# Editing a nanobody against a Nannocystis SMI1/KNR4 family protein

The starting design is a 114-residue nanobody, modelled with its three binding loops (CDRs) and part of its framework against an SMI1/KNR4 family protein from Nannocystis. All structures and outcomes here are computed predictions, and none has been measured.

Target: MCPSSYPRRLLLEPHDDPRLAALLPAFSIIDPDRRGDPDALEKAWGVPLPPSFRGLIERIDGGSLRGRGGVLELWSTRSNLALWREDYRAFKSTPGARVVFFASDGGGSEFFFDVDDWYGCGRYAVLLADRGSDVTERVAPSFYAALERIVSGPPRNYERDILRRPRPPDSERE

Starting design: QVQLVETGGGLVQPGGSLRLSCTASGFTFSRSLMTWYRQAPGKQRELVAVINPGGDRTNYTDSVRGRFTISRDNTKNMVYLQMNSLKPEDTAVYYCNVDFSRSWGQGTQVTVSS

This is the structural model for those sequences.
């Protein structure tokens, strides 16, 4: 059901994780002079950021990670806050059911943290929600593990392509 | 093809009860988180209740806690909302939703009026 865990040392994702620093060169950064604002995100989201995600946001303000496992387009702080206000307000305020979106796959799906472990893959597990369907892919048990899966993991939508069924017709999109 | 169909709404007096049903098809229901939302006239859609894929964990917005019960039957691909002690403030169109998707059904109207 949930993707395999990475080695146990990957579960130790501190703010200054050297594995995160090693992944930074793989990001295509839109504006290398800008840094994200993790405090503003944390305030708006109403939940603590995972330490490794905070560490990344302090170094870059948006960027794109591409690899064998697909694409992760990290939103800038400004874009995240704008989307949070408009698209995700209805999802954020129920105690014990918190999800927070932070990136897209470039193809109509968005990555989110399962803050309260409602999907059973761990607190702050990363999932990918398809924008025009109600099928959600379980990506990884943590933020760093999700990044490693993008770089080196199986193709995006592996679980959907093997385990799930076709999406709803386009006429049902809004 | 994902389909969500809400049924069971109607007109009831305050203090009454209704049971809403949501029939789901076109996806792996037992792996999906299910929710109920409601939208009153002129208001934003709000979350009412949530249930995990296994059905053993639930939560509710404060205004319905103790009166509403979400449940699911993974063998029938159904999610339910049992609504007791209904109040006029519960008047709304009720929607089920899967995995926090942006796709919505037509909903079912609940009207609580004397």
């Amino acid at each position: 059901m949930c993707p395999s865990s990475y080695p146990r040392r990957l579960l130790l994702e501190p703010h200054d994780d050297p594995r995160l620093a090693a992944l930074l060169p793989a990001f295509s950064i839109i504006d290398p002079d800008r840094r994200g604002d993790p405090d503003a995100l944390e305030k708006a989201w109403g939940v603590p950021l995972p330490p490794s995600f905070r560490g990344l946001i302090e170094r870059i303000d948006g960027g794109s990670l591409r690899g064998r496992g697909g694409v992760l387009e990290l939103w800038s702080t400004r874009s995240n806050l704008a989307l949070w206000r408009e698209d995700y307000r209805a999802f954020k305020s129920t105690p014990g059911a918190r999800v927070v979106f932070f990136a897209s796959d470039g193809g109509g799906s968005e990555f989110f943290f399962d803050v309260d472990d409602w999907y059973g893959c761990g607190r702050y597990a990363v999932l990918l929600a398809d924008r025009g369907s109600d099928v959600t892919e379980r990506v990884a048990p943590s933020f760093y593990a999700a990044l490693e899966r993008i770089v080196s993991g199986p193709p995006r939508n592996y679980e959907r392509d093997i385990l799930r069924r076709p999406r709803p017709p386009d006429s049902e999109r809004e | 093809q994902v389909q969500l169909v809400e049924t069971g709404g109607g007109l009831v007096q305050p203090g009454g009860s209704l049971r809403l049903s949501c029939t789901a098809s076109g996806f792996t229901f037992s792996r999906s988180l299910m929710t109920w939302y409601r939208q009153a006239p002129g208001k934003q859609r709000e979350l009412v209740a949530v249930i995990n894929p296994g059905g053993d964990r639930t939560n509710y917005t404060d205004s319905v806690r103790g009166r509403f019960t979400i449940s699911r039957d993974n063998t029938k691909n159904m999610v339910y909302l049992q609504m007791n002690s209904l109040k006029p403030e519960d008047t709304a169109v009720y929607y089920c939703n899967v995995d926090f998707s942006r796709s919505w059904g037509q909903g079912t109207q609940v009207t609580v009026s004397s």

Numbering is sequential along each chain. The binder's CDR1 and CDR2 gather around a target loop bearing Trp118 and Tyr119. CDR3 reaches from the target's helical Asp87 and Phe91 to another loop bearing Arg131 and Asp134. Each design edits the binder's best sequence so far, called the parent sequence.

## 1. Positions 57 and 103

The edits are arginine 57 to aspartate and serine 103 to threonine. In CDR2, Arg57 hydrogen-bonds to the backbone of target Asp116 and Asp117 and rests on Trp118, while Ser103 in CDR3 has no stable contact. The design ranks far worse and yields no reliable pose. Losing arginine's reach and hydrogen-bond donors beside an acidic loop is a plausible cause, though neither edit is isolated.

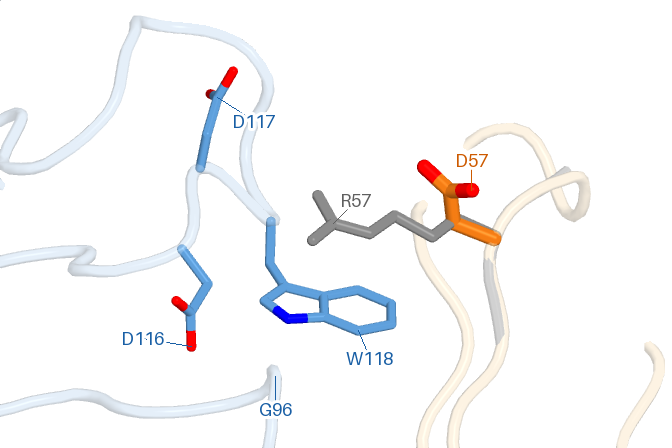
Arginine 57 to aspartate, overlaid on the parent pose near target Asp116, Asp117 and Trp118, with the old side chain gray, the new one orange and target residues blue. Only one of the repeated predictions is pictured each time, with dashes for its possible hydrogen bonds; the description keeps to bonds found in a majority of the models.

## 2. Position 101

The edit is serine 101 to aspartate, at a CDR3 residue lying against target Asp134. It is predicted to weaken binding greatly, and the model cannot place the binder with confidence. The new carboxylate is probably repelled by target Asp134 and nearby Asp130.

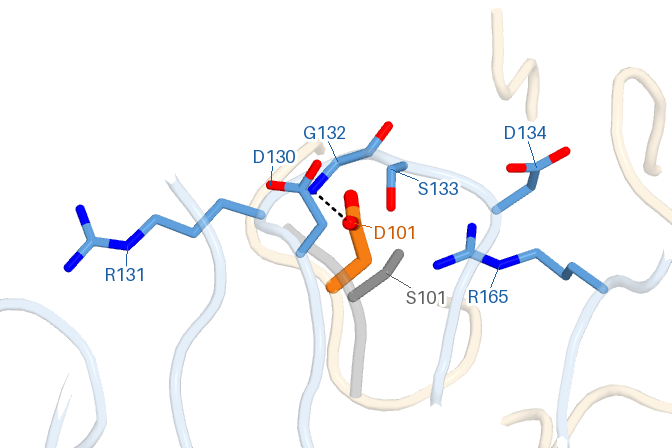
Serine 101 to aspartate, with target Asp130, Arg131 and Asp134.

## 3. Positions 101 and 103

This design changes serine 101 to glutamate and serine 103 to alanine. Only Ser101 has a steady contact, with target Asp134. The pair comes out far behind in the prediction, again without a dependable pose. Alanine may contribute, but both acids tried at 101 suggest that this site disfavors negative charge.

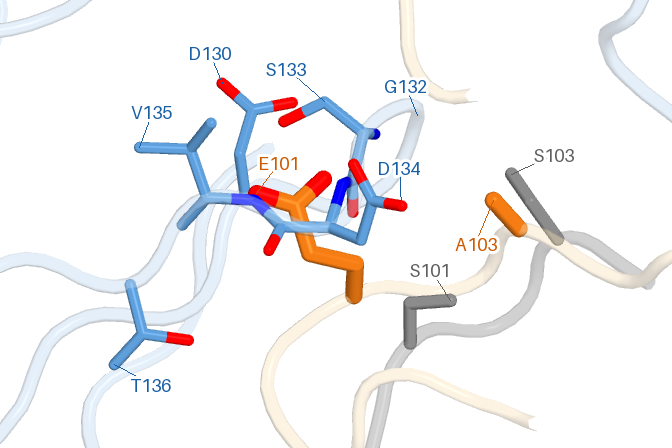
Serine 101 to glutamate and serine 103 to alanine, overlaid on the parent pose near target Asp130, Asp134 and Thr136.

## 4. Positions 33 and 57

Here the edits are leucine 33 to methionine and arginine 57 to histidine. Leu33 in CDR1 sits against target Trp118 and Tyr119, and Arg57 bonds to the same loop's backbone. The combination is computed to be strongly unfavorable, leaving the pose uncertain. Histidine may be too short to replace arginine, or flexible methionine may fit the rings less well.

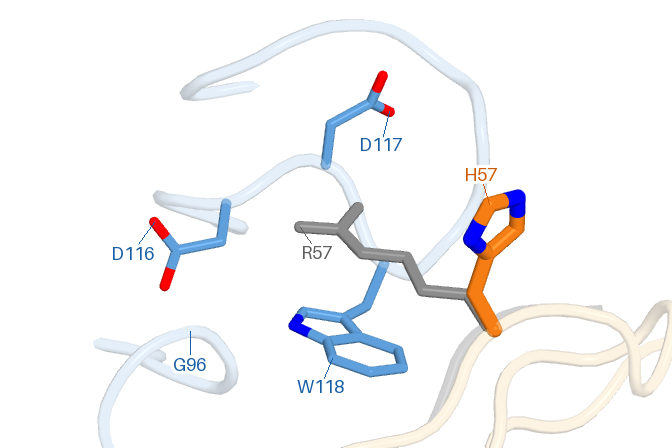
Arginine 57 to histidine, overlaid on the parent pose near target Asp116, Asp117 and Trp118.

## 5. Positions 99 and 100

CDR3 receives aspartate 99 to glutamate and phenylalanine 100 to glycine. Asp99 hydrogen-bonds to target Tyr119 and Thr136, and Phe100 contacts target Phe91 and Val99. The design ranks far worse, with no convincing placement. Glycine removes a hydrophobic ring and glutamate pushes a carboxylate outward, so either could be responsible.

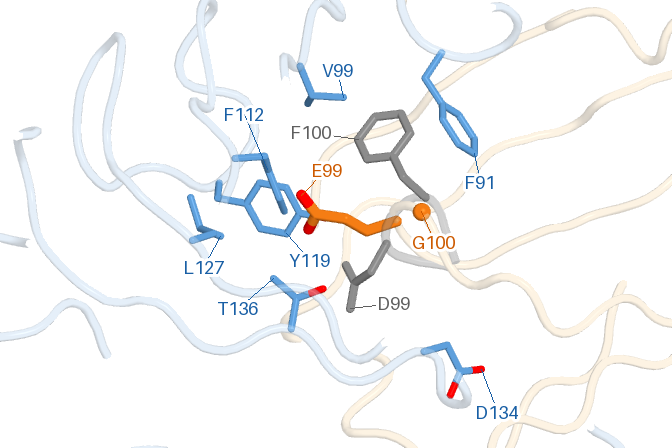
Aspartate 99 to glutamate and phenylalanine 100 to glycine, overlaid on the parent pose near target Phe91, Val99, Tyr119 and Thr136.

## 6. Position 27

The edit is phenylalanine 27 to tryptophan, at a CDR1 residue resting on target Asp134. It is predicted to strengthen binding and enters the parent sequence. Trp27 also reaches target Val135, and the pose shifts, costing binder Asp99 its packing against target Thr136. The larger ring probably helps by covering more of the loop.

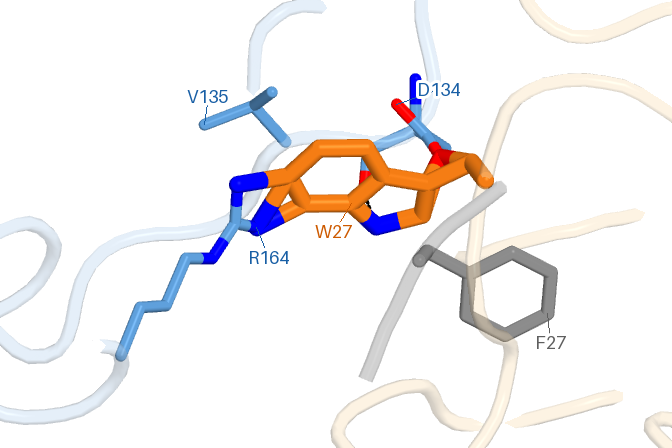
Phenylalanine 27 to tryptophan, with target Asp134, Val135 and Arg164.

## 7. Positions 26 and 33

CDR1 receives glycine 26 to asparagine and leucine 33 to tryptophan. Gly26 only grazes target Asp134, while Leu33 meets Trp118 and Tyr119. The design falls far behind in the prediction and has no reliable pose. Tryptophan may crowd the target's rings, though losing glycine could also strain CDR1.

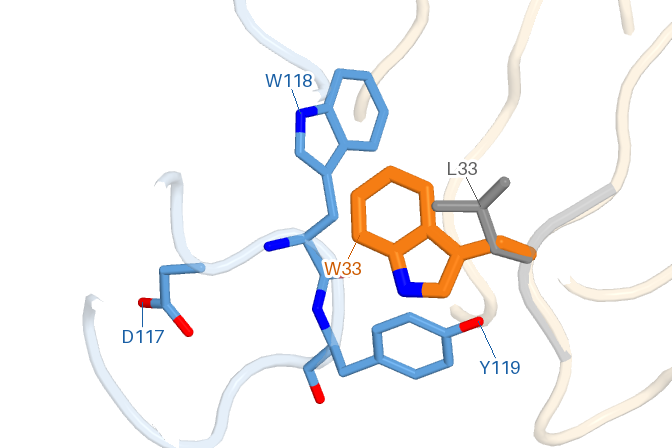
Leucine 33 to tryptophan, overlaid on the parent pose near target Asp117, Trp118 and Tyr119.

## 8. Position 59

The edit is asparagine 59 to aspartate in CDR2. Asn59 hydrogen-bonds to the backbone of target Pro95 and lies against Trp118. The change is computed to be favorable and is carried forward. Asp59 keeps the Trp118 contact but loses the hydrogen bond, so the contacts do not explain the gain.

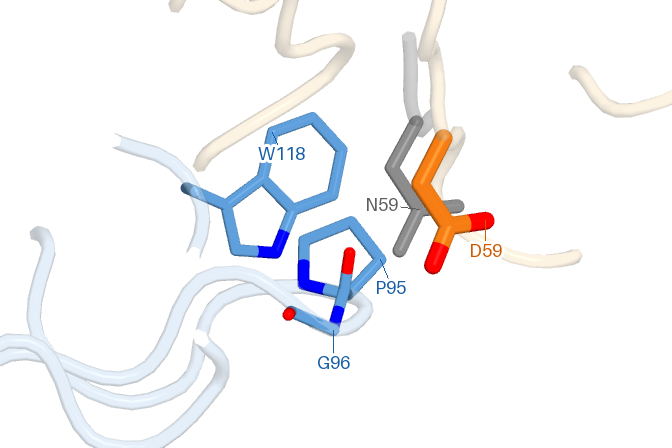
Asparagine 59 to aspartate, with target Pro95, Gly96 and Trp118.

## 9. Position 103

This design changes serine 103 to lysine, at a residue that now brushes target Arg131. It ranks worse than the parent sequence. Lys103 finds no stable partner, and the pose shifts, restoring binder Asp99's packing on target Thr136. A positive charge may be poorly suited to the neighborhood of Arg131.

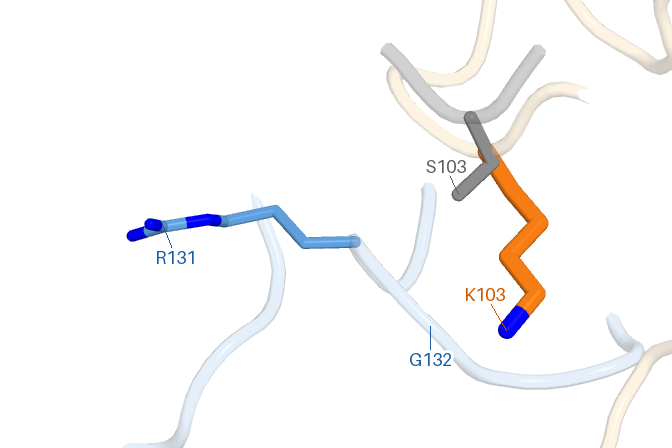
Serine 103 to lysine, with target Arg131 and Gly132.

## 10. Position 59

The edit is aspartate 59 to serine, at a residue touching target Trp118. The prediction puts it behind the parent sequence. In a shifted pose, Ser59 keeps that contact and regains the bond to the target's Pro95 backbone, while binder Asp99 again packs on target Thr136. Both residues that bond to Pro95 trail aspartate, suggesting that charge matters more here than that bond.

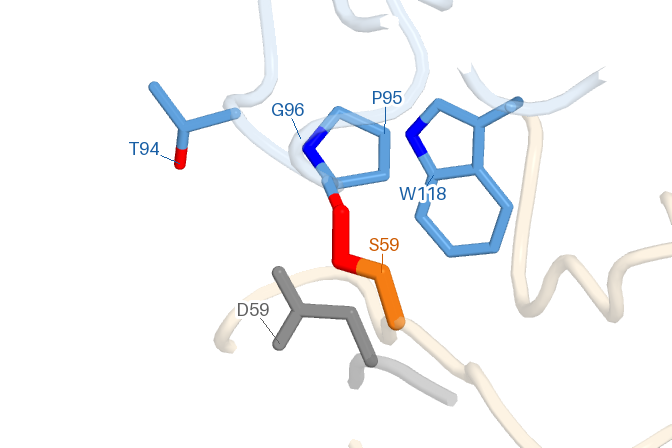
Aspartate 59 to serine, with target Thr94, Pro95 and Trp118.

## 11. Positions 33 and 102

The edits are leucine 33 to isoleucine and arginine 102 to lysine. Leu33 contacts target Trp118 and Tyr119, while Arg102 in CDR3 touches target Leu83 and forms a salt bridge with Glu110, close to Arg131. The pair is predicted to weaken binding. The pose shifts, with Ile33 keeping both aromatic partners and Lys102 leaving Leu83, pairing with Asp87 and Glu110, and pressing against Arg131. That like-charge contact or isoleucine's different branching could explain the loss.

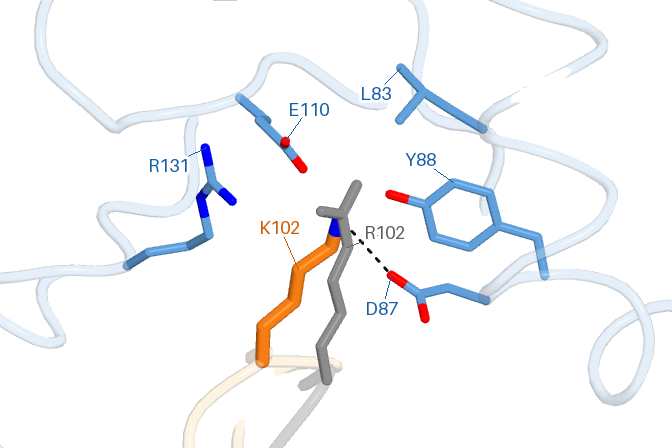
Arginine 102 to lysine, with target Leu83, Asp87, Glu110 and Arg131.

## 12. Position 99

The sole edit is aspartate 99 to glutamate, at the residue that hydrogen-bonds to target Tyr119 and Thr136. It is computed to be strongly unfavorable, and no trustworthy pose emerges. Since the charge is unchanged, the extra methylene probably spoils the hydrogen-bond geometry.

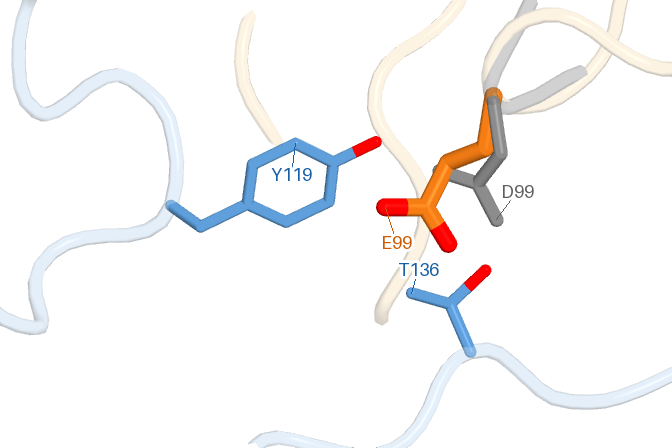
Aspartate 99 to glutamate, overlaid on the parent pose near target Tyr119 and Thr136.

## 13. Positions 97 and 101

CDR3 receives asparagine 97 to aspartate and serine 101 to lysine. Asn97 has no steady contact, and Ser101 now only skims target Arg131. The design ranks better and becomes the parent sequence.

Asp97 remains without a partner. Lys101 lies along target Ala129, Asp130 and Arg131, hydrogen-bonding to Thr136 and the backbone of Asp130, Ser133 and Val135, while its own backbone bonds to Arg131. As the pose shifts, the binder's Thr28 backbone bonds to target Asp134, binder Asp99 packs on target Thr136, and binder Phe100 reaches target Phe101. Lysine's amine likely suits this oxygen-rich loop, where acids fare poorly, though its effect is not separated from that of Asp97.

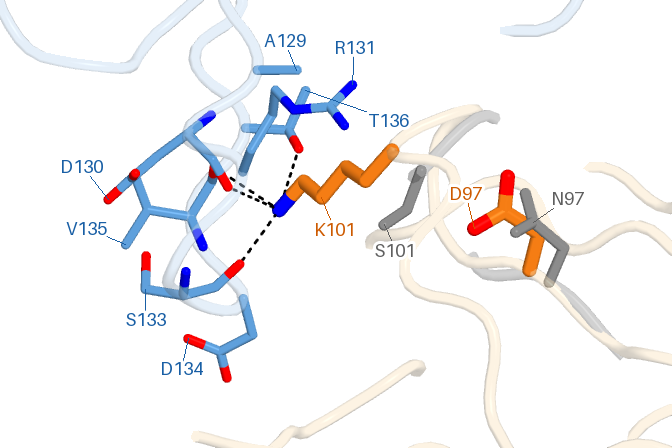
Serine 101 to lysine and asparagine 97 to aspartate, with target Asp130, Arg131, Ser133, Val135 and Thr136.

## 14. Positions 99 and 101

The edits are aspartate 99 to histidine and lysine 101 to asparagine. Both parent residues hydrogen-bond to target Thr136, with Asp99 also engaging Tyr119 and Lys101 the loop around Ser133. Predicted binding weakens sharply, and the pose becomes uncertain. Histidine is bulkier than aspartate, and asparagine lacks lysine's reach and charge, so either could disrupt this network.

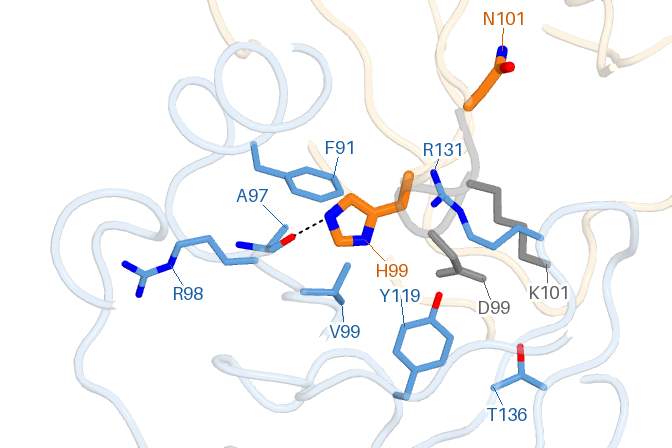
Aspartate 99 to histidine and lysine 101 to asparagine, with target Tyr119, Arg131 and Thr136.

## 15. Positions 100 and 103

This design changes phenylalanine 100 to tyrosine and serine 103 to leucine. Phe100 sits against target Phe91, Val99 and Phe101, and Ser103 lightly touches target Arg131. The pair comes out ahead in the prediction, and both edits are kept.

Tyr100 adds target Phe112 to its partners, and Leu103 rests on Arg131. Binder Asp59 gains contact with target Thr94, while binder Arg102 loses its hydrogen bond and packing with target Tyr88. Fuller packing at either edited position may account for the gain.

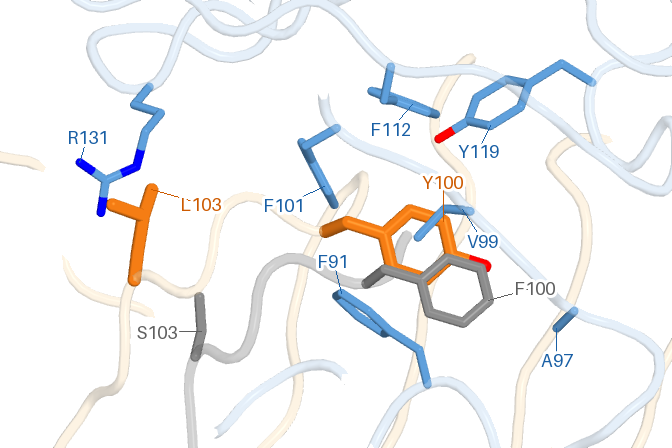
Phenylalanine 100 to tyrosine and serine 103 to leucine, with target Phe91, Val99, Phe101, Phe112 and Arg131.

## 16. Positions 26 and 28

CDR1 receives glycine 26 to lysine and threonine 28 to serine. Gly26 grazes target Asp134, to which the Thr28 backbone hydrogen-bonds. The design ranks about level, so the parent sequence stays. Lys26 makes only glancing contact, Ser28 preserves the bond, and binder Leu103 slips off target Arg131. A bond made through the backbone probably depends little on the side chain.

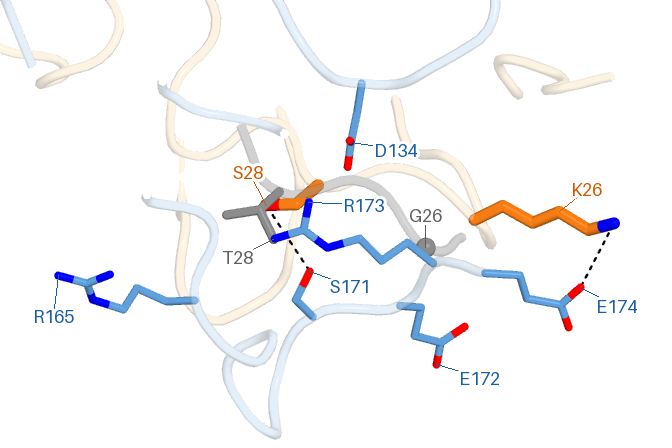
Glycine 26 to lysine and threonine 28 to serine, with target Asp134, Arg165 and Glu172.

## 17. Positions 53 and 59

The edits, both in CDR2, are proline 53 to leucine and aspartate 59 to phenylalanine. Pro53 brushes target Trp118, Tyr119 and Arg138, and Asp59 contacts target Thr94 and Trp118. The design ranks far worse.

Leu53 settles on target Tyr119, Phe59 adds target Pro95, and binder Arg102 gains target Tyr88 and Phe91. However, binder Arg31 and Gln44 lose their hydrogen bonds to target Arg138 and Arg89, respectively, and binder Val50 leaves target Ala97. Added bulk, lost charge or the loss of proline's rigidity may unsettle the fit.

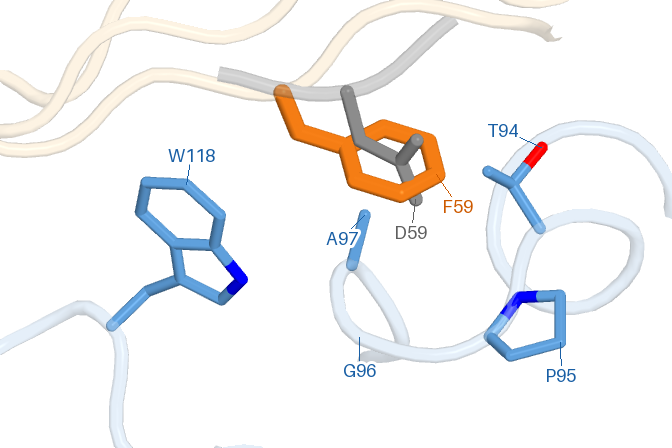
Aspartate 59 to phenylalanine, with target Thr94, Pro95 and Trp118.

## The resulting design and what the predictions favor

Design 15 is the best overall, ranking far better than the start with a confidently predicted interface. It carries Trp27, Asp59, Asp97, Tyr100, Lys101 and Leu103.

Final design: QVQLVETGGGLVQPGGSLRLSCTASGWTFSRSLMTWYRQAPGKQRELVAVINPGGDRTDYTDSVRGRFTISRDNTKNMVYLQMNSLKPEDTAVYYCDVDYKRLWGQGTQVTVSS

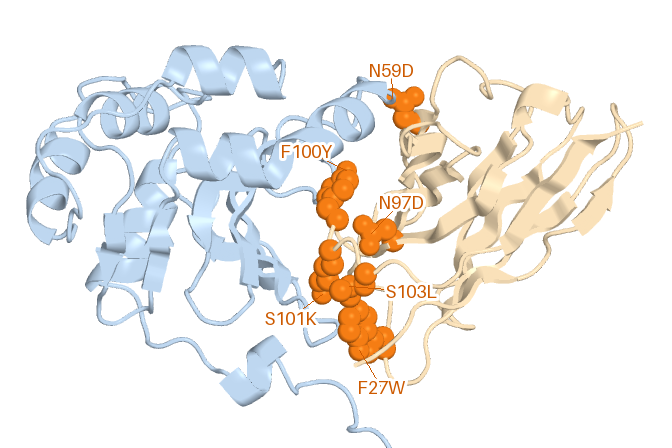
The whole final complex, with the target pale blue, the binder pale orange and side chains that differ from the start as orange spheres.

The predictions favor a CDR3 with a short acid at 99 for target Tyr119 and Thr136, an aromatic ring at 100 for the hydrophobic patch around target Phe91, and lysine at 101 for the backbone of the target's Asp130 to Val135 stretch. Binder Arg102 pairs with target Asp87 and Glu110, and binder Leu103 lies against target Arg131. Elsewhere, they favor tryptophan at 27 against the target's Asp134 loop, and Leu33, Arg57 and Asp59 around target Trp118. Support for the residues at 33, 57, 100, 101, 102 and 103 rests largely on paired edits.

The predictions argue against acids at 101, a longer acid at 99, lysine at 103, serine at 59, and added bulk at 53 and 59 together. Charge and reach appear to matter more than simply adding contacts.